# A nanobody against a Bacteroides HNH endonuclease motif protein

The binder covers a patch of strands, loops and a little helix on an HNH endonuclease signature motif containing protein from Bacteroides. A tryptophan, a tyrosine and prolines offer rings to pack against, with charged and polar side chains around them.

Target sequence: MPVLILFCLKKFYRTAIIIFSKATLVQDGLRKDASGEYIHRDAYGKAEHPWGWEVDHIKPISEGGTNKLSNLRPLNIPANRGRNN

The starting design is a 121-residue nanobody: QVQLQESGGGLEQPGGSLRLSCATSGVISSILTMGWYRQAPGKQRELVATFNDSGRANYADFVEGRFTISRDNAKNTVYLQMNGLRPEDTAVYYCHAYILGRGTGRILSYWGQGTQVTVSS

Structure prediction before any mutation:
């Protein structure tokens, strides 16, 4: 694997881990998002996984939110995308 | 040692209803999430519905409000009420559970054998 690709993957993985770690700890690798849904460290971006998660804005950009880490949270994909309101 | 057993599959007409059951048995510490998946011939297995231990249910978009997942906590049994059945719902339906292993802290994955749902065209 080229060194540049490895550096990019490592930086992205660090950012995802930081965001994931903001969720409430259940046990190693397993957390609950802000809505109480399970998320797993190894399920980042996995929409078919029941514990798949993605990055969400706490305050939406359209309402003045930013892309700073303080405004980012992990959110369960099935719950967030399957929602019926 | 955990075992999942599905039941309630069968043959239905379009617009009909079926209720699937998934009973869990064996030495069970904590069931974190239970769910239903389906696999039609020639297709990949896909998530239908989940139910976590907080009582929250989630559904795939194709369900379109037609299915309801529920749990009987006293029996460790999960149900899938299927209404408005369509021919494209024809598949083997599998029950799945993520369970926390007693003493190890490991998350264990268990699958049932599947129950056939067939909706005539």

Numbering runs sequentially along each chain, not by an antibody scheme. All structures and outcomes are computed, not measured. Each variant is built on the incumbent, the best design so far, and compared with it. Swaps are always in the binder.

## CDR2 at target Y38

The grip of the D53G variant on the target is predicted to loosen. Binder D53 hydrogen-bonds to target Y38 and packs against it, whereas the glycine variant finds no reliable pose. Removing the side chain probably costs an anchor and makes the loop more flexible.

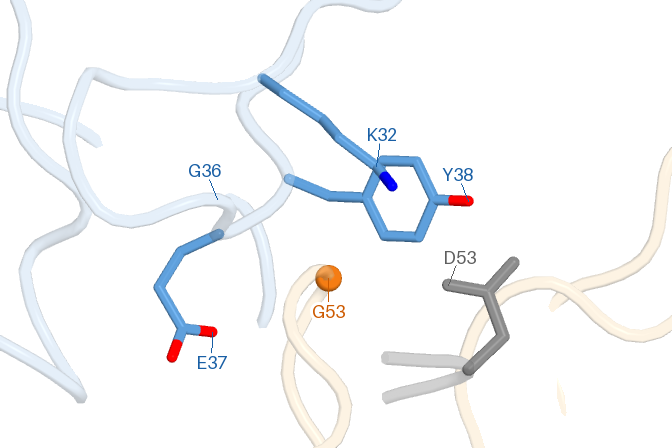
D53G, laid onto the incumbent's pose near target K32, E37 and Y38, with the old side chain gray, the new one orange and target residues blue. Throughout, dashed lines are the polar contacts of just the one model drawn; the text counts only contacts that most of the models share.

## CDR3 position 98 and the neighboring loops

Owing to Y98H, the modelled complex weakens. Binder Y98 lies against target H49, P50 and W51 and hydrogen-bonds to H49. Histidine keeps the packing on P50 and W51 but loses H49, presumably because it is shorter.

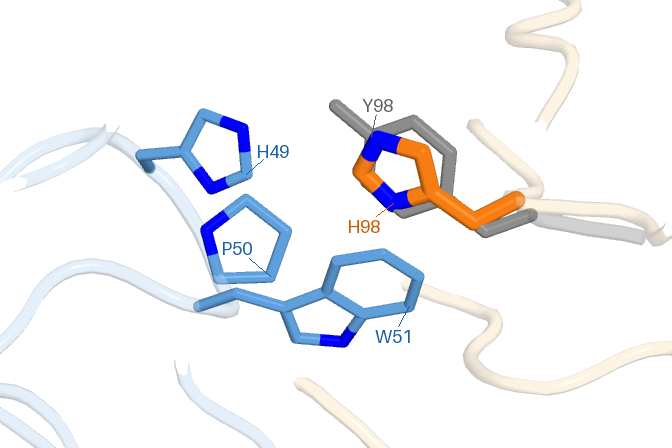
Y98H beside target H49, P50 and W51.

Incorporating Y98L is expected to reduce affinity sharply. Leucine has neither the ring nor the hydroxyl of tyrosine, and no convincing pose emerges. With the rest of the loop unchanged, a hydrophobic side chain alone seems insufficient.

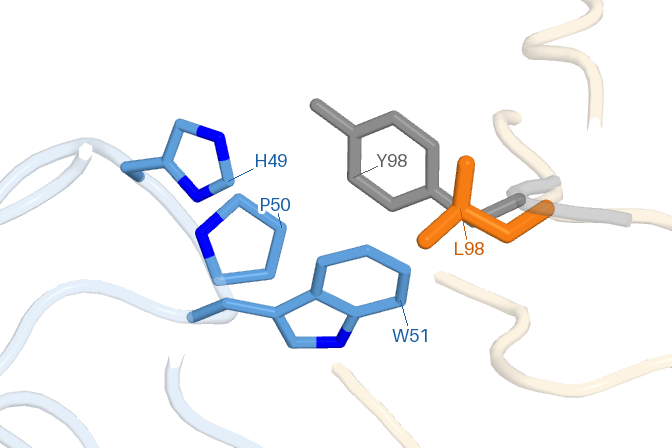
Y98L, laid onto the incumbent's pose beside target H49, P50 and W51.

In our screen, N58V, Y98V and I99T together are predicted to weaken binding greatly. Binder N58, in CDR2, hydrogen-bonds to target E37 and packs on P78 and A79, while binder I99 has no steady contact. The valines remove hydrogen-bonding side chains from two loops at once, and the pose becomes uncertain.

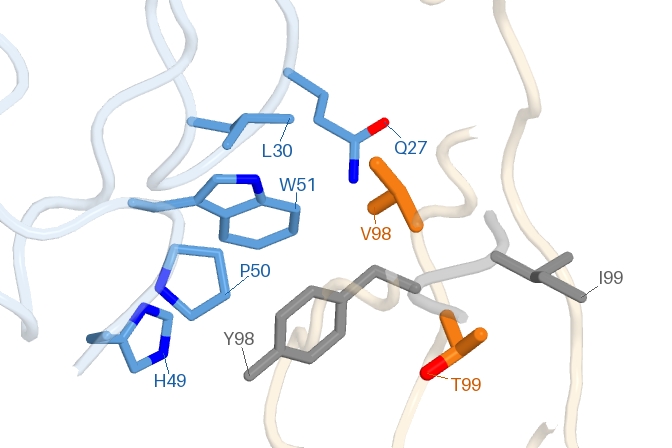
Y98V and I99T near target Q27, L30, H49, P50 and W51.

The predicted grip of the N58V, Y98V, G105S variant is much looser. Besides repeating the two valines, it alters CDR3 glycine 105, whose backbone hydrogen-bonds to target Q27. Again there is no dependable pose, and no single swap can be blamed.

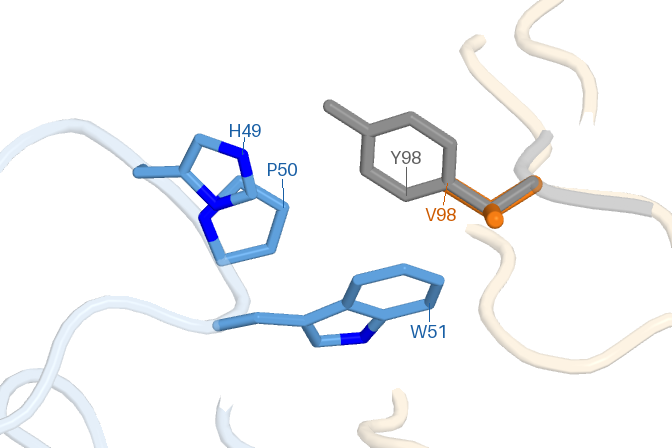
Y98V, laid onto the incumbent's pose beside target H49, P50 and W51.

Owing to S54R, R56S and Y98H, the computed complex weakens severely. In CDR2, S54 has no steady contact, but R56 forms a salt bridge with target E37 and a hydrogen bond to the backbone of target S35. Serine cannot replace that charge or reach, which may compound the cost of Y98H. No clear pose remains.

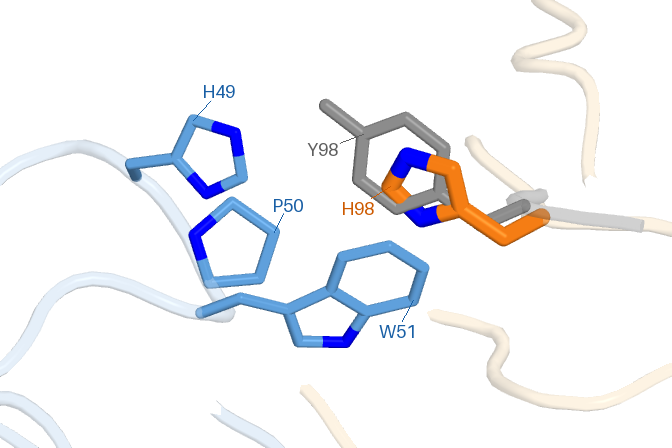
Y98H, laid onto the incumbent's pose beside target H49, P50 and W51.

## CDR2 at target E37

Incorporating N52D is predicted to cut affinity steeply. Binder N52 hydrogen-bonds to target E37 and packs on Y38, while the aspartate variant has no trustworthy pose. The two side chains are nearly the same shape, so the likely cause is a negative charge replacing a hydrogen-bond donor beside a glutamate.

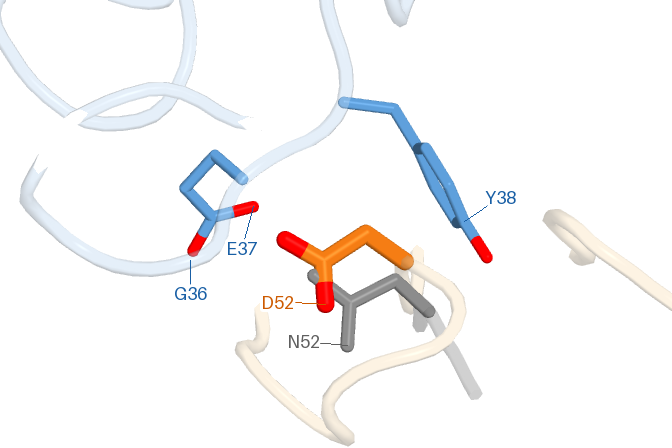
N52D, laid onto the incumbent's pose near target G36, E37 and Y38.

## CDR3 along target W51 and H40

In our screen, Y98V, I99T and G105S together are predicted to strengthen binding greatly. V98 packs on target P50 and W51, giving up H49, and T99 just brushes W51. S105 packs on target D28, and its backbone hydrogen-bonds to target H40 in place of Q27.

Nearby, binder Y37 gains a hydrogen bond to the backbone of target E48, binder H96 meets target P50, and binder L100 meets target Q27, while binder I107 leaves target L30. The loop appears to reseat, perhaps helped by the smaller residue at 98. Both earlier Y98V variants carried N58V, which makes that swap suspect, though each also lacked one of these three. All three swaps carry forward in the new incumbent.

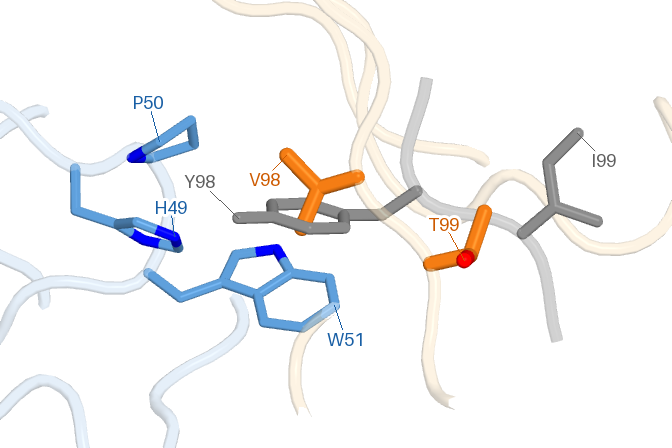
Y98V and I99T beside target H49, P50 and W51.

## CDR1 and CDR2 at target E37 and W51

The modelled grip of the T33W, N52W, R56N variant loosens drastically. Binder T33, in CDR1, packs on target P50 and W51 and hydrogen-bonds to W51, while binder N52 and R56 both touch target E37. The variant has no credible pose, plausibly because two tryptophans crowd a surface fitted by small polar residues.

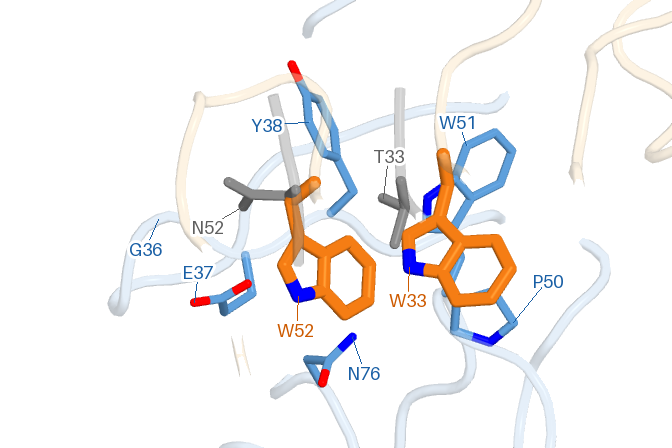
N52W and T33W near target E37, Y38, P50, W51 and N76.

## Position 105 at target D28 and R41

Owing to T99M, T104I and S105R, all in CDR3, the predicted complex weakens considerably. M99 grazes target W51 as threonine did, and I104 loses a faint touch on target Q27. R105 gains a salt bridge with target D28, but loses the backbone bond to H40 and sits close to the like charge of R41. These costs may outweigh the new ion pair.

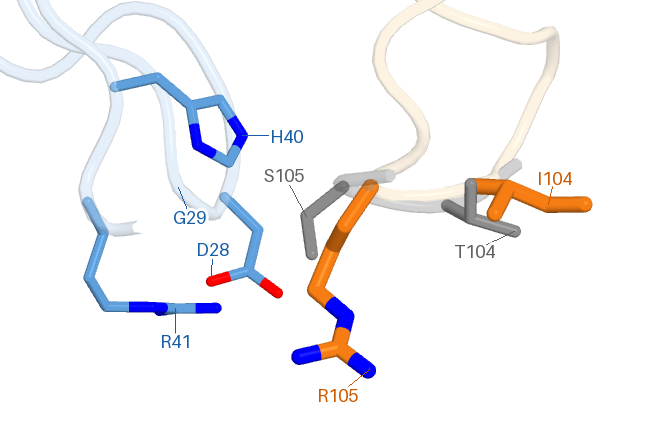
S105R and T104I near target D28, H40 and R41.

Incorporating L32V, N52Q and S105D is expected to reduce affinity heavily. Valine shortens CDR1 residue L32, which packs on target Y38 and W51. Glutamine lengthens the amide facing target E37, and aspartate puts an acid where serine touches target D28. Any of these could explain the lack of a settled pose.

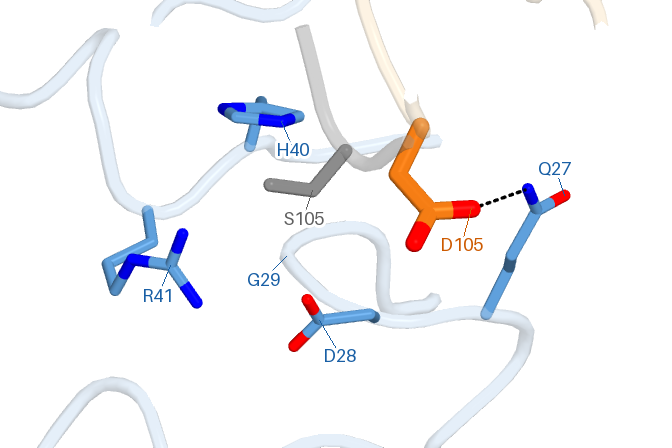
S105D near target Q27, D28, H40 and R41.

## Positions 32 and 52 around target Y38

In our screen, L32F is predicted to strengthen binding. Phenylalanine keeps the packing on target Y38 and W51 and also reaches target L30, suggesting that the larger ring fills this hydrophobic patch better. The gain comes even though binder N52 loses its hydrogen bond to target E37 and binder N58 leaves target P78. F32 joins the incumbent.

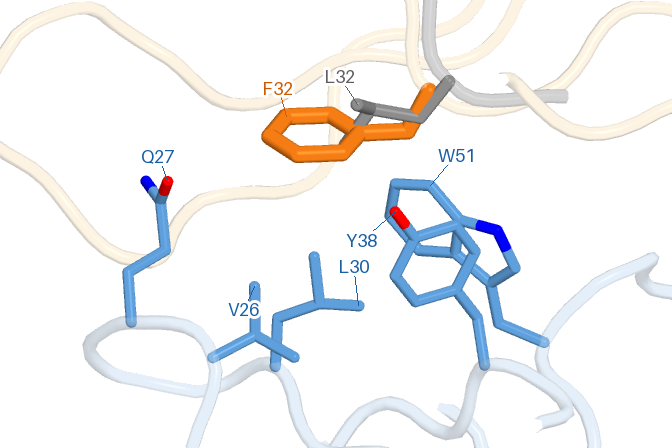
L32F among target L30, Y38 and W51.

The computed grip of the N52L variant neither tightens nor loosens. Binder N52 now only packs on target Y38, whereas leucine packs on target E37, P78 and A79. Binder I31 picks up target Q27, L30 and Y38 as binder F32 loses its contacts. One packing arrangement seems to replace another of similar worth, and the incumbent keeps N52.

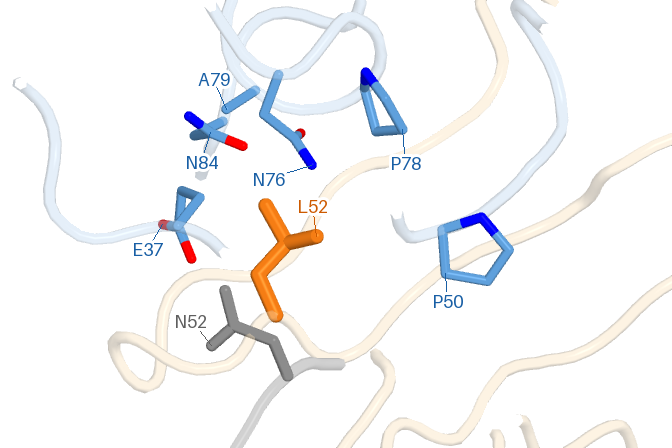
N52L, with the old binder laid onto the new pose, near target E37, P78 and A79.

Owing to F32L and N52Y, the modelled complex weakens dramatically, and no firm pose is found. Returning to leucine gives up the ring that reaches target L30. Since leucine supported a pose before, the bulky tyrosine at 52 is the likelier disruption, though it is not tested alone.

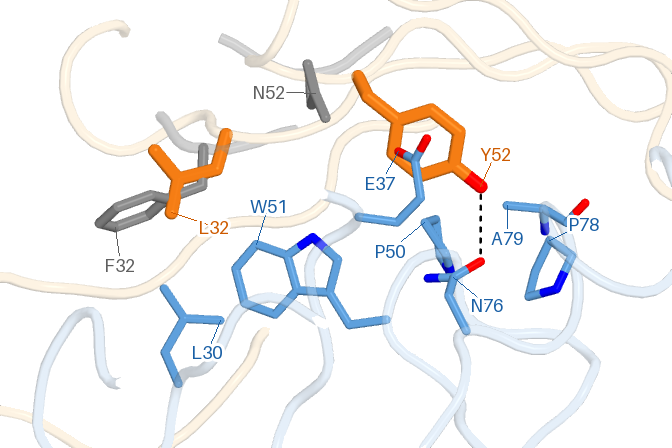
N52Y and F32L near target L30, E37, W51 and P78.

## Polar contacts at target Y38 and H40

Incorporating D53E and S105I is predicted to lower affinity substantially. E53 keeps the hydrogen bond and packing with target Y38. I105 still touches target D28 but loses the hydrogen bonds to H40 and R41 that serine makes in the incumbent. Binder F32 also loses its packing as binder I31 moves onto target Y38, so either swap may be displacing the loops.

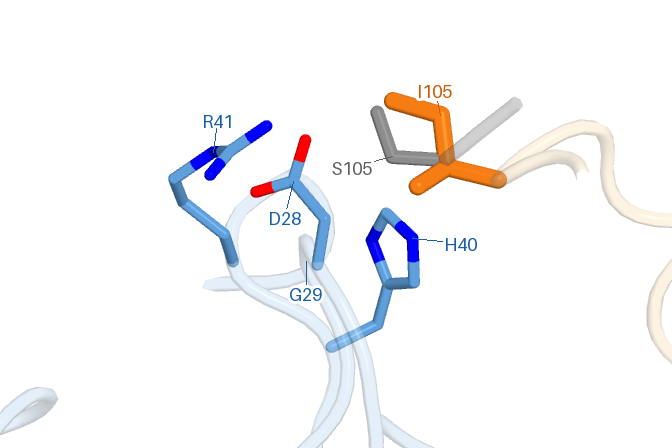
S105I near target D28, H40 and R41.

## CDR1 and the base of CDR3

In our screen, F32N and H96V together are predicted to strengthen binding. N32 gives up target L30 but still packs on Y38 and W51, and adds a hydrogen bond to Y38. V96 loses the contact histidine made with target P50.

Binder N52 regains its hydrogen bond to target E37, and binder S54 forms one with target K32. Binder T33 leaves target P50, and binder R56 loses its salt bridge. Better polar pairing may explain the gain, but neither swap is isolated. Both carry forward.

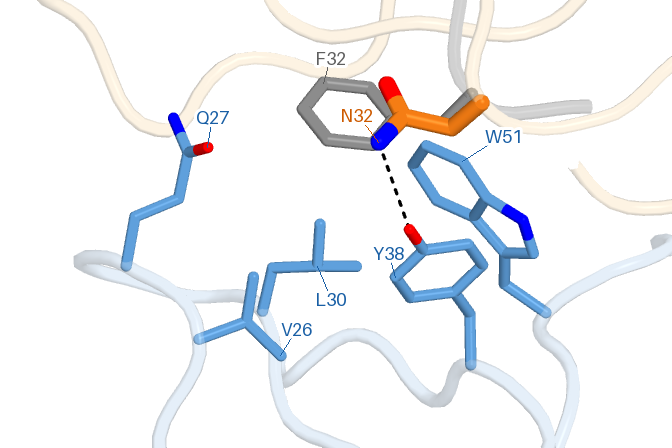
F32N among target L30, Y38 and W51.

## What the target wants

The best design carries L32N, H96V, Y98V, I99T and G105S. It has a confidently modelled interface and is predicted to bind far better than the start.

Final sequence: QVQLQESGGGLEQPGGSLRLSCATSGVISSINTMGWYRQAPGKQRELVATFNDSGRANYADFVEGRFTISRDNAKNTVYLQMNGLRPEDTAVYYCVAVTLGRGTSRILSYWGQGTQVTVSS

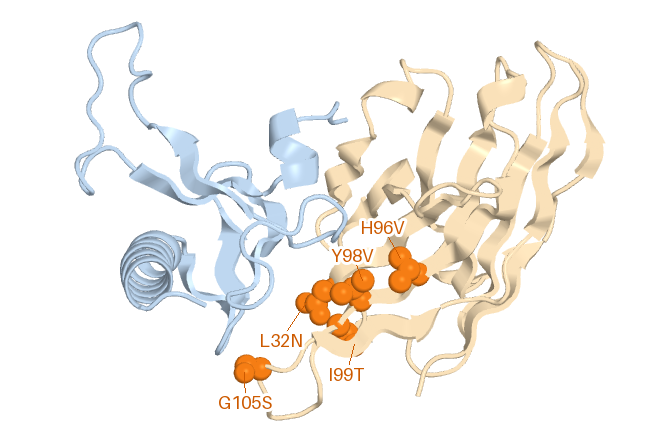
The whole final complex, with the target pale blue, the binder pale orange and side chains that differ from the start as orange spheres.

The predictions favor surrounding target W51 with modest side chains: binder N32, T33, V98, L100 and I107. Position 32 accepts a ring or, alongside V96, an amide that bonds to target Y38. Valine at 98 is favored in company with T99 and S105, whereas histidine or leucine alone fares worse than tyrosine.

In CDR2, the predictions favor an acid at 53 for target Y38 and neutral amides at 52 and 58 for target E37, although leucine is tolerated at 52 alongside F32. Binder R56 holds the backbone of target S35, and the main chain of binder 55, 57 and 59 bonds to target N85 and R83. Framework Y37 and L47 engage target E48, and a small serine at 105 suits target D28 and H40.

The clearest swaps to avoid are aspartate at 52 and glycine at 53. Large aromatics at 52, valine at 58, and charged or bulky residues at 105 also look unfavorable, but that evidence comes only from combined swaps.